# Editing a minibinder against a fungal WD40 domain

The binder covers a strongly acidic surface, built mostly from loops, on an anaphase-promoting complex subunit 4-like WD40 domain-containing protein from leotiomyceta. Among its aspartates and glutamates lies a small hydrophobic patch. All complexes and binding outcomes described here are computed, not measured.

Target sequence: MELLRIRRYVGHEEIINAIDISKRGEELLISASDDGTIGIWDPRTKNAVDHIETDFPITAVAVSEAGNEIYSGGIDNDIKVWDLRKKAVVYSMLGHNDTVTGLRVSPDSQSLLSYSHDSTAKTWDIRPFAPTERHIRTFDGAQMGIEKNLIRASWDKAGKKIAVGAGDGTVVIWSNDNGKLLYKLPGHKGTVNCAEFTPNDEPIILSASSDRRMLLGELR

Starting binder, 67 residues: GRLNEVEFQKYKKLIAYRLGIPLERVEGMSPEEVVRFVRRSIARGPFKDLSPRSYRALRRLLDRLAQ

Binder helix 1 lays K10, Y11, L14 and Y17 across the patch, formed by target F56, P57 and I75, while K10, K13 and R18 pair with surrounding carboxylates. Binder S51, in a loop, and R53, S54 and R64, in helix 3, add polar contacts. Each mutant is made from the baseline, the best design so far, and compared with it.

## R18Y+S54A+R64K

The predicted effect of R18Y+S54A+R64K on affinity is detrimental. In the baseline, binder R18 forms a salt bridge with target E14, hydrogen-bonds to the D34 backbone and rests on P57. Binder S54 also bonds to target E14, and R64 pairs with target D55. The mutant cannot be placed reliably, perhaps because tyrosine lacks the charge, and alanine the hydroxyl, that served target E14.

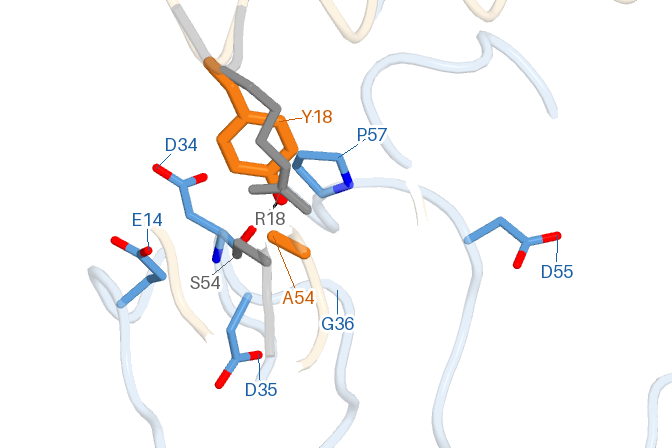
R18Y and S54A near target E14, D34 and P57, with old side chains gray, new ones orange and target residues blue. Dashes in these pictures mark polar contacts in a single prediction; the discussion ignores those that don't recur across predictions.

## K13S+L14H

After K13S+L14H, the modelled interface is plausibly much less stable, and its geometry is uncertain. Binder K13 normally lies along target I75, bonding to its backbone and to N77 and T99, and pairs with D98. Serine is too short to do all this. Histidine, meanwhile, puts a polar ring where binder L14 covers the hydrophobic patch.

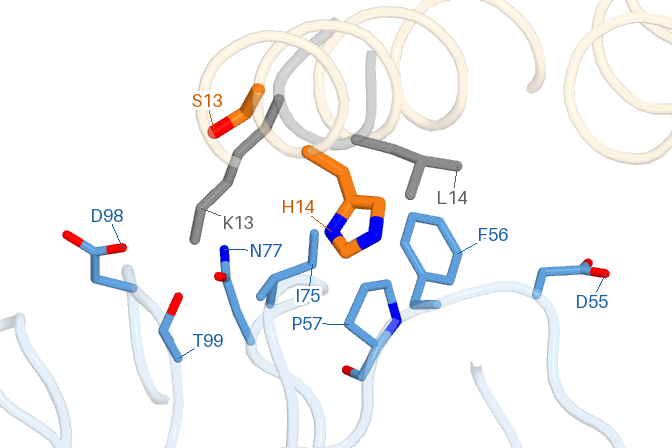
K13S and L14H, laid onto the baseline pose, near target F56, P57, I75 and D98.

## Y11F+S54H

Against the baseline, Y11F+S54H is predicted to bind about equally well. Binder F11 loses the tyrosine's contact with target F56, and H54 leans on target E14 where serine made a hydrogen bond. Binder L14 also leaves target I75, and S51 loses a bond to E14. New salt bridges from binder R56 and R60, to target E53 and D55 respectively, may compensate. The baseline stays.

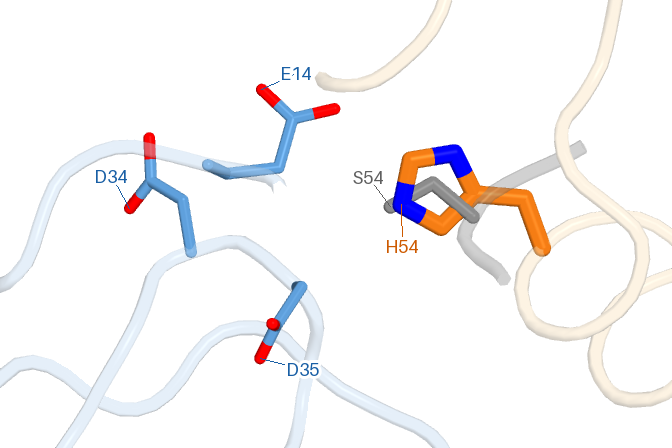
S54H beside target E14, D34 and D35.

## P46R+R59K

P46R+R59K yields a binder expected to grip the target far more firmly. Neither loop position 46 nor helix 3 position 59 touches the target consistently, before or after. Elsewhere, binder R60 gains a salt bridge to target D55, and R53 loses contact with target D35.

These contacts do not explain so large a gain, since the same bridge appears in Y11F+S54H without net benefit. Extra positive charge or altered loop flexibility might contribute. Both edits enter the baseline.

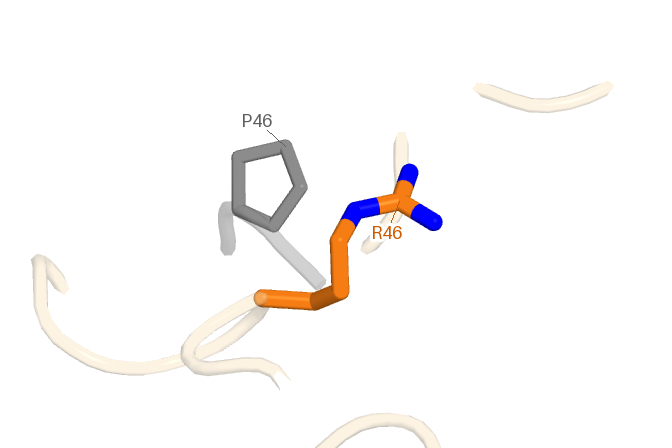
P46R, with the old binder laid onto the new pose and no target residue close enough to draw.

## K10R+Y17L

The predicted binding verdict for K10R+Y17L is much worse, with no dependable placement on the target. Binder K10 lies against target F56 and D76 and pairs with D78; arginine keeps the charge but has a bulkier tip. Binder Y17 hydrogen-bonds to target D34 and covers P57 and I75, whereas leucine has neither the hydroxyl nor the broad ring. Either edit could be responsible.

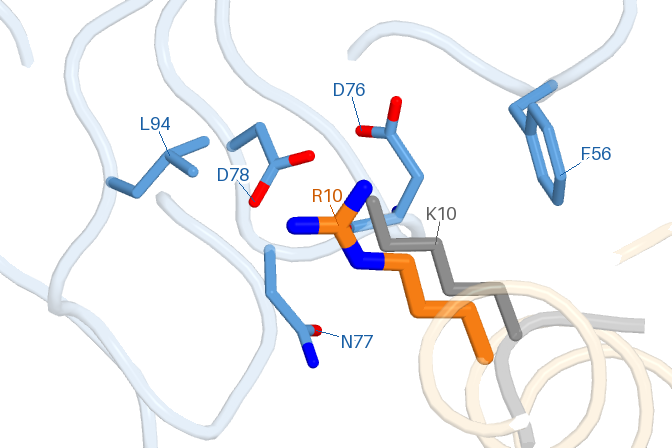
K10R, laid onto the baseline pose, near target F56, D76 and D78.

## R18K+S54Y

Swap in R18K+S54Y and the predicted binding is weaker. Binder K18 keeps arginine's bonds to target E14 and D34 but loses P57. Binder Y54 gives up serine's bond to target E14, spreads over D35, G36, D55, F56 and P57, and bonds to the D55 backbone. Binder R53 trades packing on target E53 for a bond to the D35 backbone, and R60 loses its salt bridge. Broader contact need not pay when existing interactions are lost.

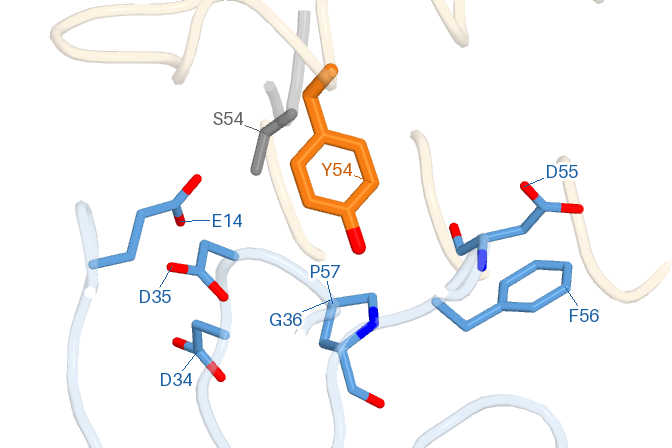
S54Y among target E14, D35, G36, D55, F56 and P57.

## L14I+R18E

The expected effect of L14I+R18E on affinity is strongly detrimental, and the binding geometry is unresolved. Glutamate at binder position 18 would face target E14, replacing attraction with repulsion. Isoleucine keeps position 14 hydrophobic, but its branch near the backbone may fit the patch differently.

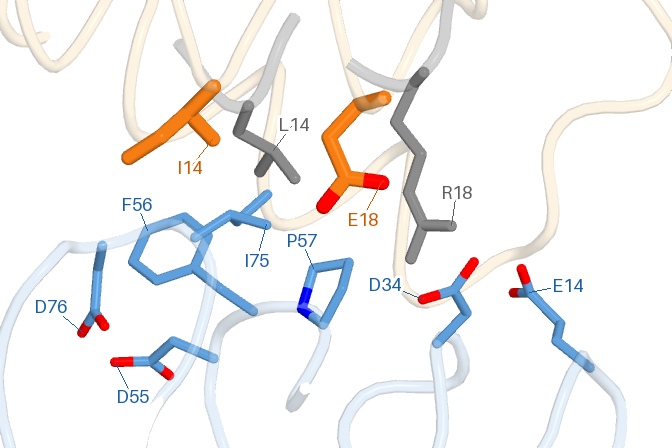
L14I and R18E near target E14, D34, F56, P57 and I75.

## K10E+R18Y

With K10E+R18Y, the computed interface is plausibly far less stable. No trustworthy arrangement emerges, but the baseline suggests why. Binder E10 would sit beside acidic target D76 and D78, while Y18 cannot form arginine's salt bridge to target E14.

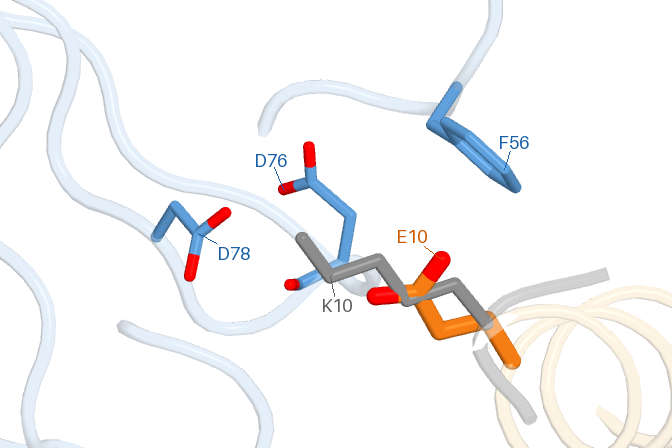
K10E beside target F56, D76 and D78.

## L23F+E33Q+A57I

Compared with the baseline, L23F+E33Q+A57I is predicted to bind better. Binder positions 23, in a loop, and 33, in helix 2, remain without lasting target contacts. In helix 3, A57 only grazes target D55, whereas the larger isoleucine settles against it. Binder Y11 now also touches and hydrogen-bonds to target D55, and R53 bonds to the D35 backbone. Binder R18 loses target P57, and S51 loses its backbone bond to E14.

Closer packing around target D55 is a plausible cause, though E33Q also removes a negative charge and no edit is isolated. All three enter the baseline.

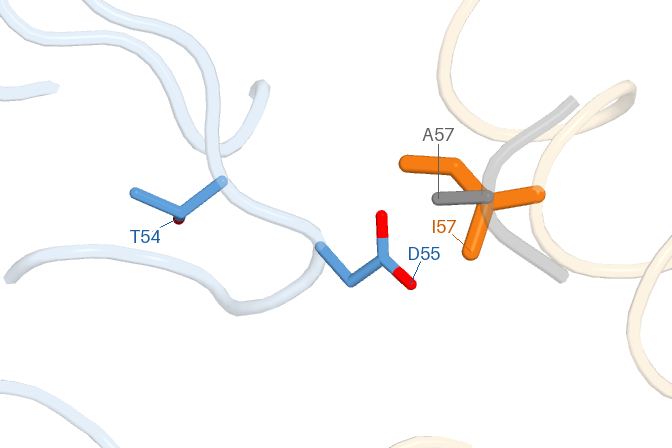
A57I beside target T54 and D55.

## Y17L+R53K+S54V

Y17L+R53K+S54V gives a binder predicted to hold the target far less firmly, in no well-defined position. Baseline R53 bonds to the backbone of target D35 and T54 and lies on T37 and E53; lysine offers fewer hydrogen-bond donors. The other edits remove the binder hydroxyls that serve target D34 and E14, so the loss may be cumulative.

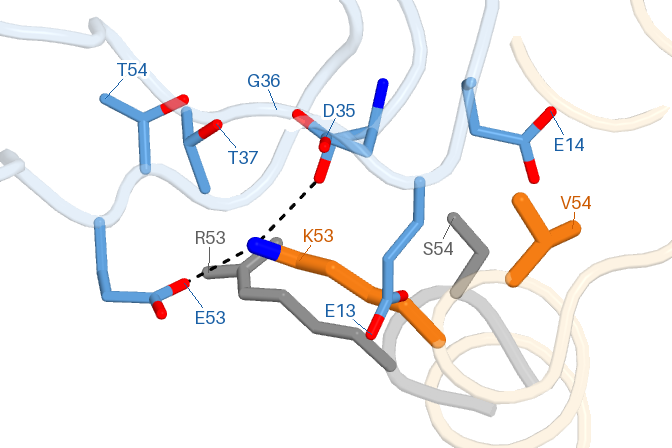
R53K and S54V near target E14, D35, T37, E53 and T54.

## Y11W+R18Q+I57E

For Y11W+R18Q+I57E, the computed verdict is sharply worsened binding. Binder W11 keeps target F56 but loses tyrosine's contacts with D55. Neutral Q18 no longer holds target E14 or D34. Binder E57 loses isoleucine's contact with target D55, plausibly through charge repulsion. Binder S51 regains its backbone bond to target E14, apparently too little to compensate.

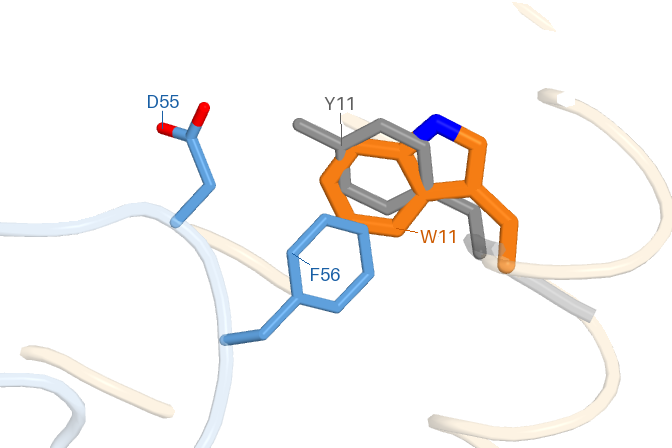
Y11W beside target D55 and F56.

## Y11K+R18N

Introduce Y11K+R18N and the binder is expected to be much weaker, with its placement in doubt. Lysine suits an acidic surface in principle, but lacks the ring that binder Y11 sets against target D55 and F56. Asparagine is uncharged and probably too short to span target E14 and D34 as binder R18 does.

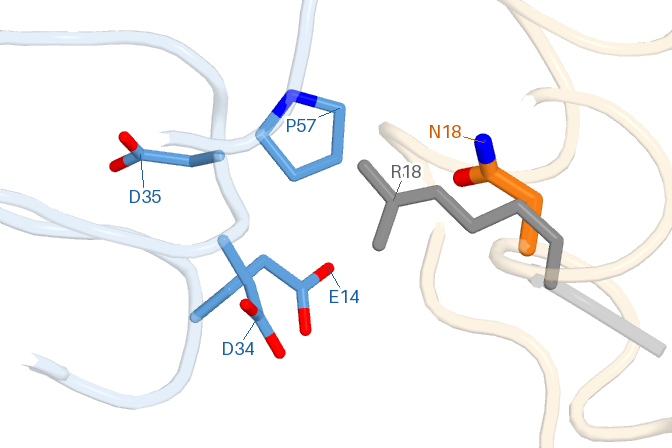
R18N near target E14, D34 and P57.

## S51T+R53L+S54D

S51T+R53L+S54D has a strongly detrimental effect on predicted affinity and leaves the complex ill-defined. Threonine keeps a hydroxyl but adds bulk where binder S51 meets target E13 and E14. Leucine cannot supply the side-chain hydrogen bonds of an arginine. Aspartate at binder position 54 would confront target E14 with a like charge.

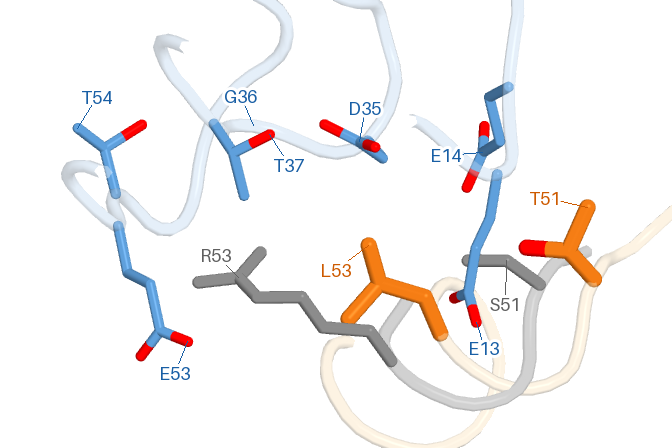
S51T and R53L, laid onto the baseline pose, near target E13, E14, D35 and E53.

## K10Q+Y17W

The interface modelled after K10Q+Y17W is plausibly much less stable, and no convincing binding mode appears. Glutamine removes the charge that binder K10 offers target D78. Tryptophan keeps position 17 aromatic, but it is larger and lacks the hydroxyl with which tyrosine can reach target D34.

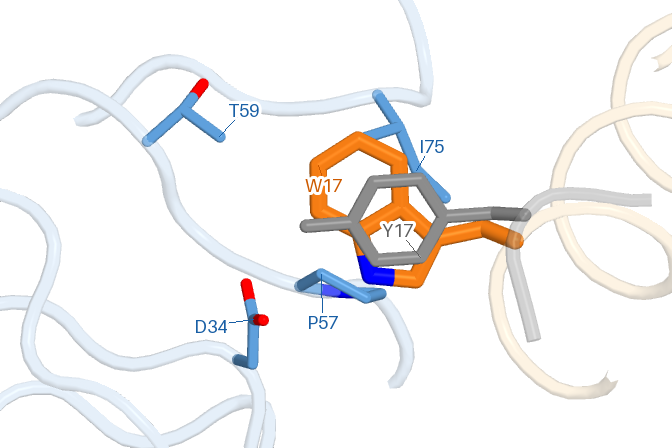
Y17W near target D34, P57 and I75.

## K13W+R18K

Relative to the baseline, K13W+R18K is predicted to bind far worse, in an uncertain orientation. Tryptophan cannot reproduce the bonds from binder K13 to target N77, D98 and T99. Because K18 keeps its polar contacts in R18K+S54Y, suspicion falls more on K13W, though the comparison does not isolate it.

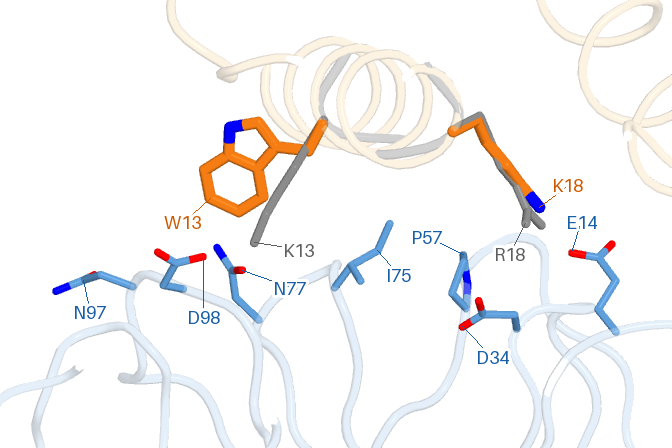
K13W and R18K, laid onto the baseline pose, near target E14, D34, I75, N77 and D98.

## Y11E+S51D+I57M

Y11E+S51D+I57M produces a binder with a much looser predicted grip. Binder E11 loses target D55 and only brushes F56, while M57 preserves the packing on D55. Binder D51 still touches target E13 and E14 and makes a backbone bond to E14, but brings a negative charge close to it. Repulsion may explain why binder R18 loses its salt bridge and S54 its hydrogen bond to that glutamate. Binder R53 also leaves target T37.

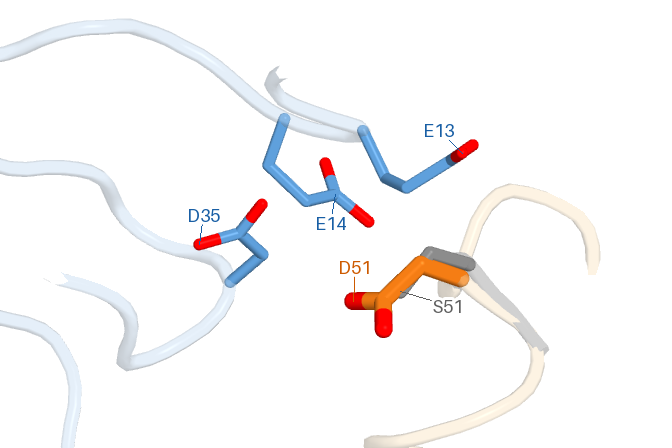
S51D beside target E13, E14 and D35.

## Y11F+R18H+I57T

The modelled verdict on Y11F+R18H+I57T is worsened binding. Binder F11 lacks the hydroxyl for target D55 and also drifts from F56. Histidine, shorter than arginine and mostly neutral, only skims target E14, D34 and P57. Binder T57 still rests on target D55, and S51 recovers its backbone bond to E14, so the losses at positions 11 and 18 are the likelier causes.

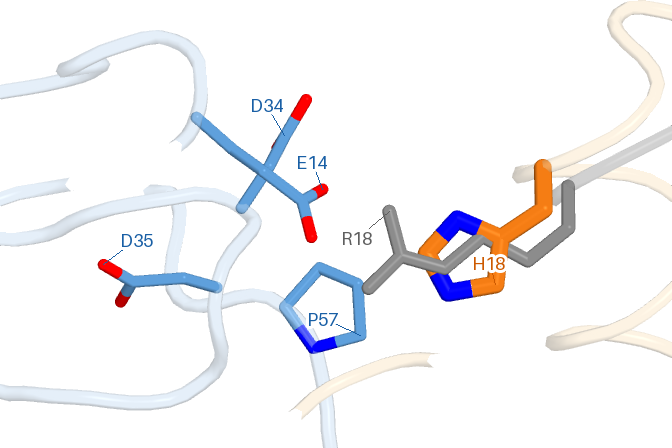
R18H near target E14, D34 and P57.

## What the target wants from a binder

The best design carries P46R+R59K and L23F+E33Q+A57I. Its interface is modelled with confidence, and it is predicted to bind far better than the start.

Final binder: GRLNEVEFQKYKKLIAYRLGIPFERVEGMSPEQVVRFVRRSIARGRFKDLSPRSYRILKRLLDRLAQ

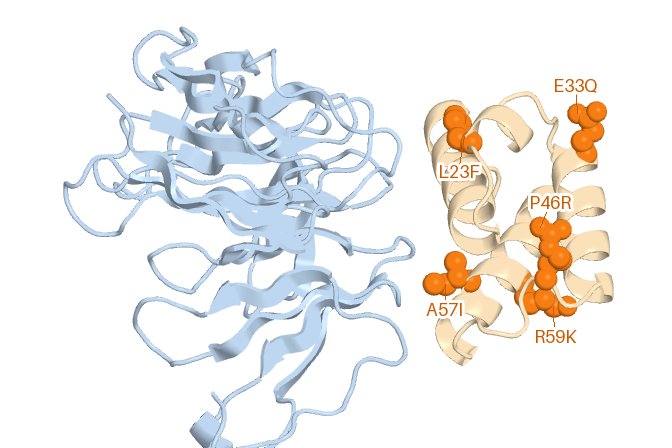
The final complex, with the target pale blue, the binder pale orange and side chains that differ from the start as orange spheres.

The predictions favor a hydrophobic center ringed by long basic side chains. On binder helix 1, L14 covers target F56, P57 and I75, and the tyrosines at 11 and 17 combine packing with hydrogen bonds to target D55 and D34. Lysines at 10 and 13 pair with target D78 and D98, and arginine at 18 holds E14 and the D34 backbone.

Further along the binder, small hydroxyl side chains at 51 and 54 suit target E14, although histidine at 54 is tolerated alongside Y11F. Arginine at 53 bonds to the target backbone at D35 and T54, and an uncharged side chain such as isoleucine at 57 packs on D55.

The predictions disfavor acidic residues at the interface, and every mutant that replaces binder K10, K13, L14, Y17, R18 or R53 fares worse, even when the replacement is chemically similar. Because the edits come in groups, these preferences remain inferences. Both predicted gains come from leaving those anchors intact and editing positions with little or no initial target contact.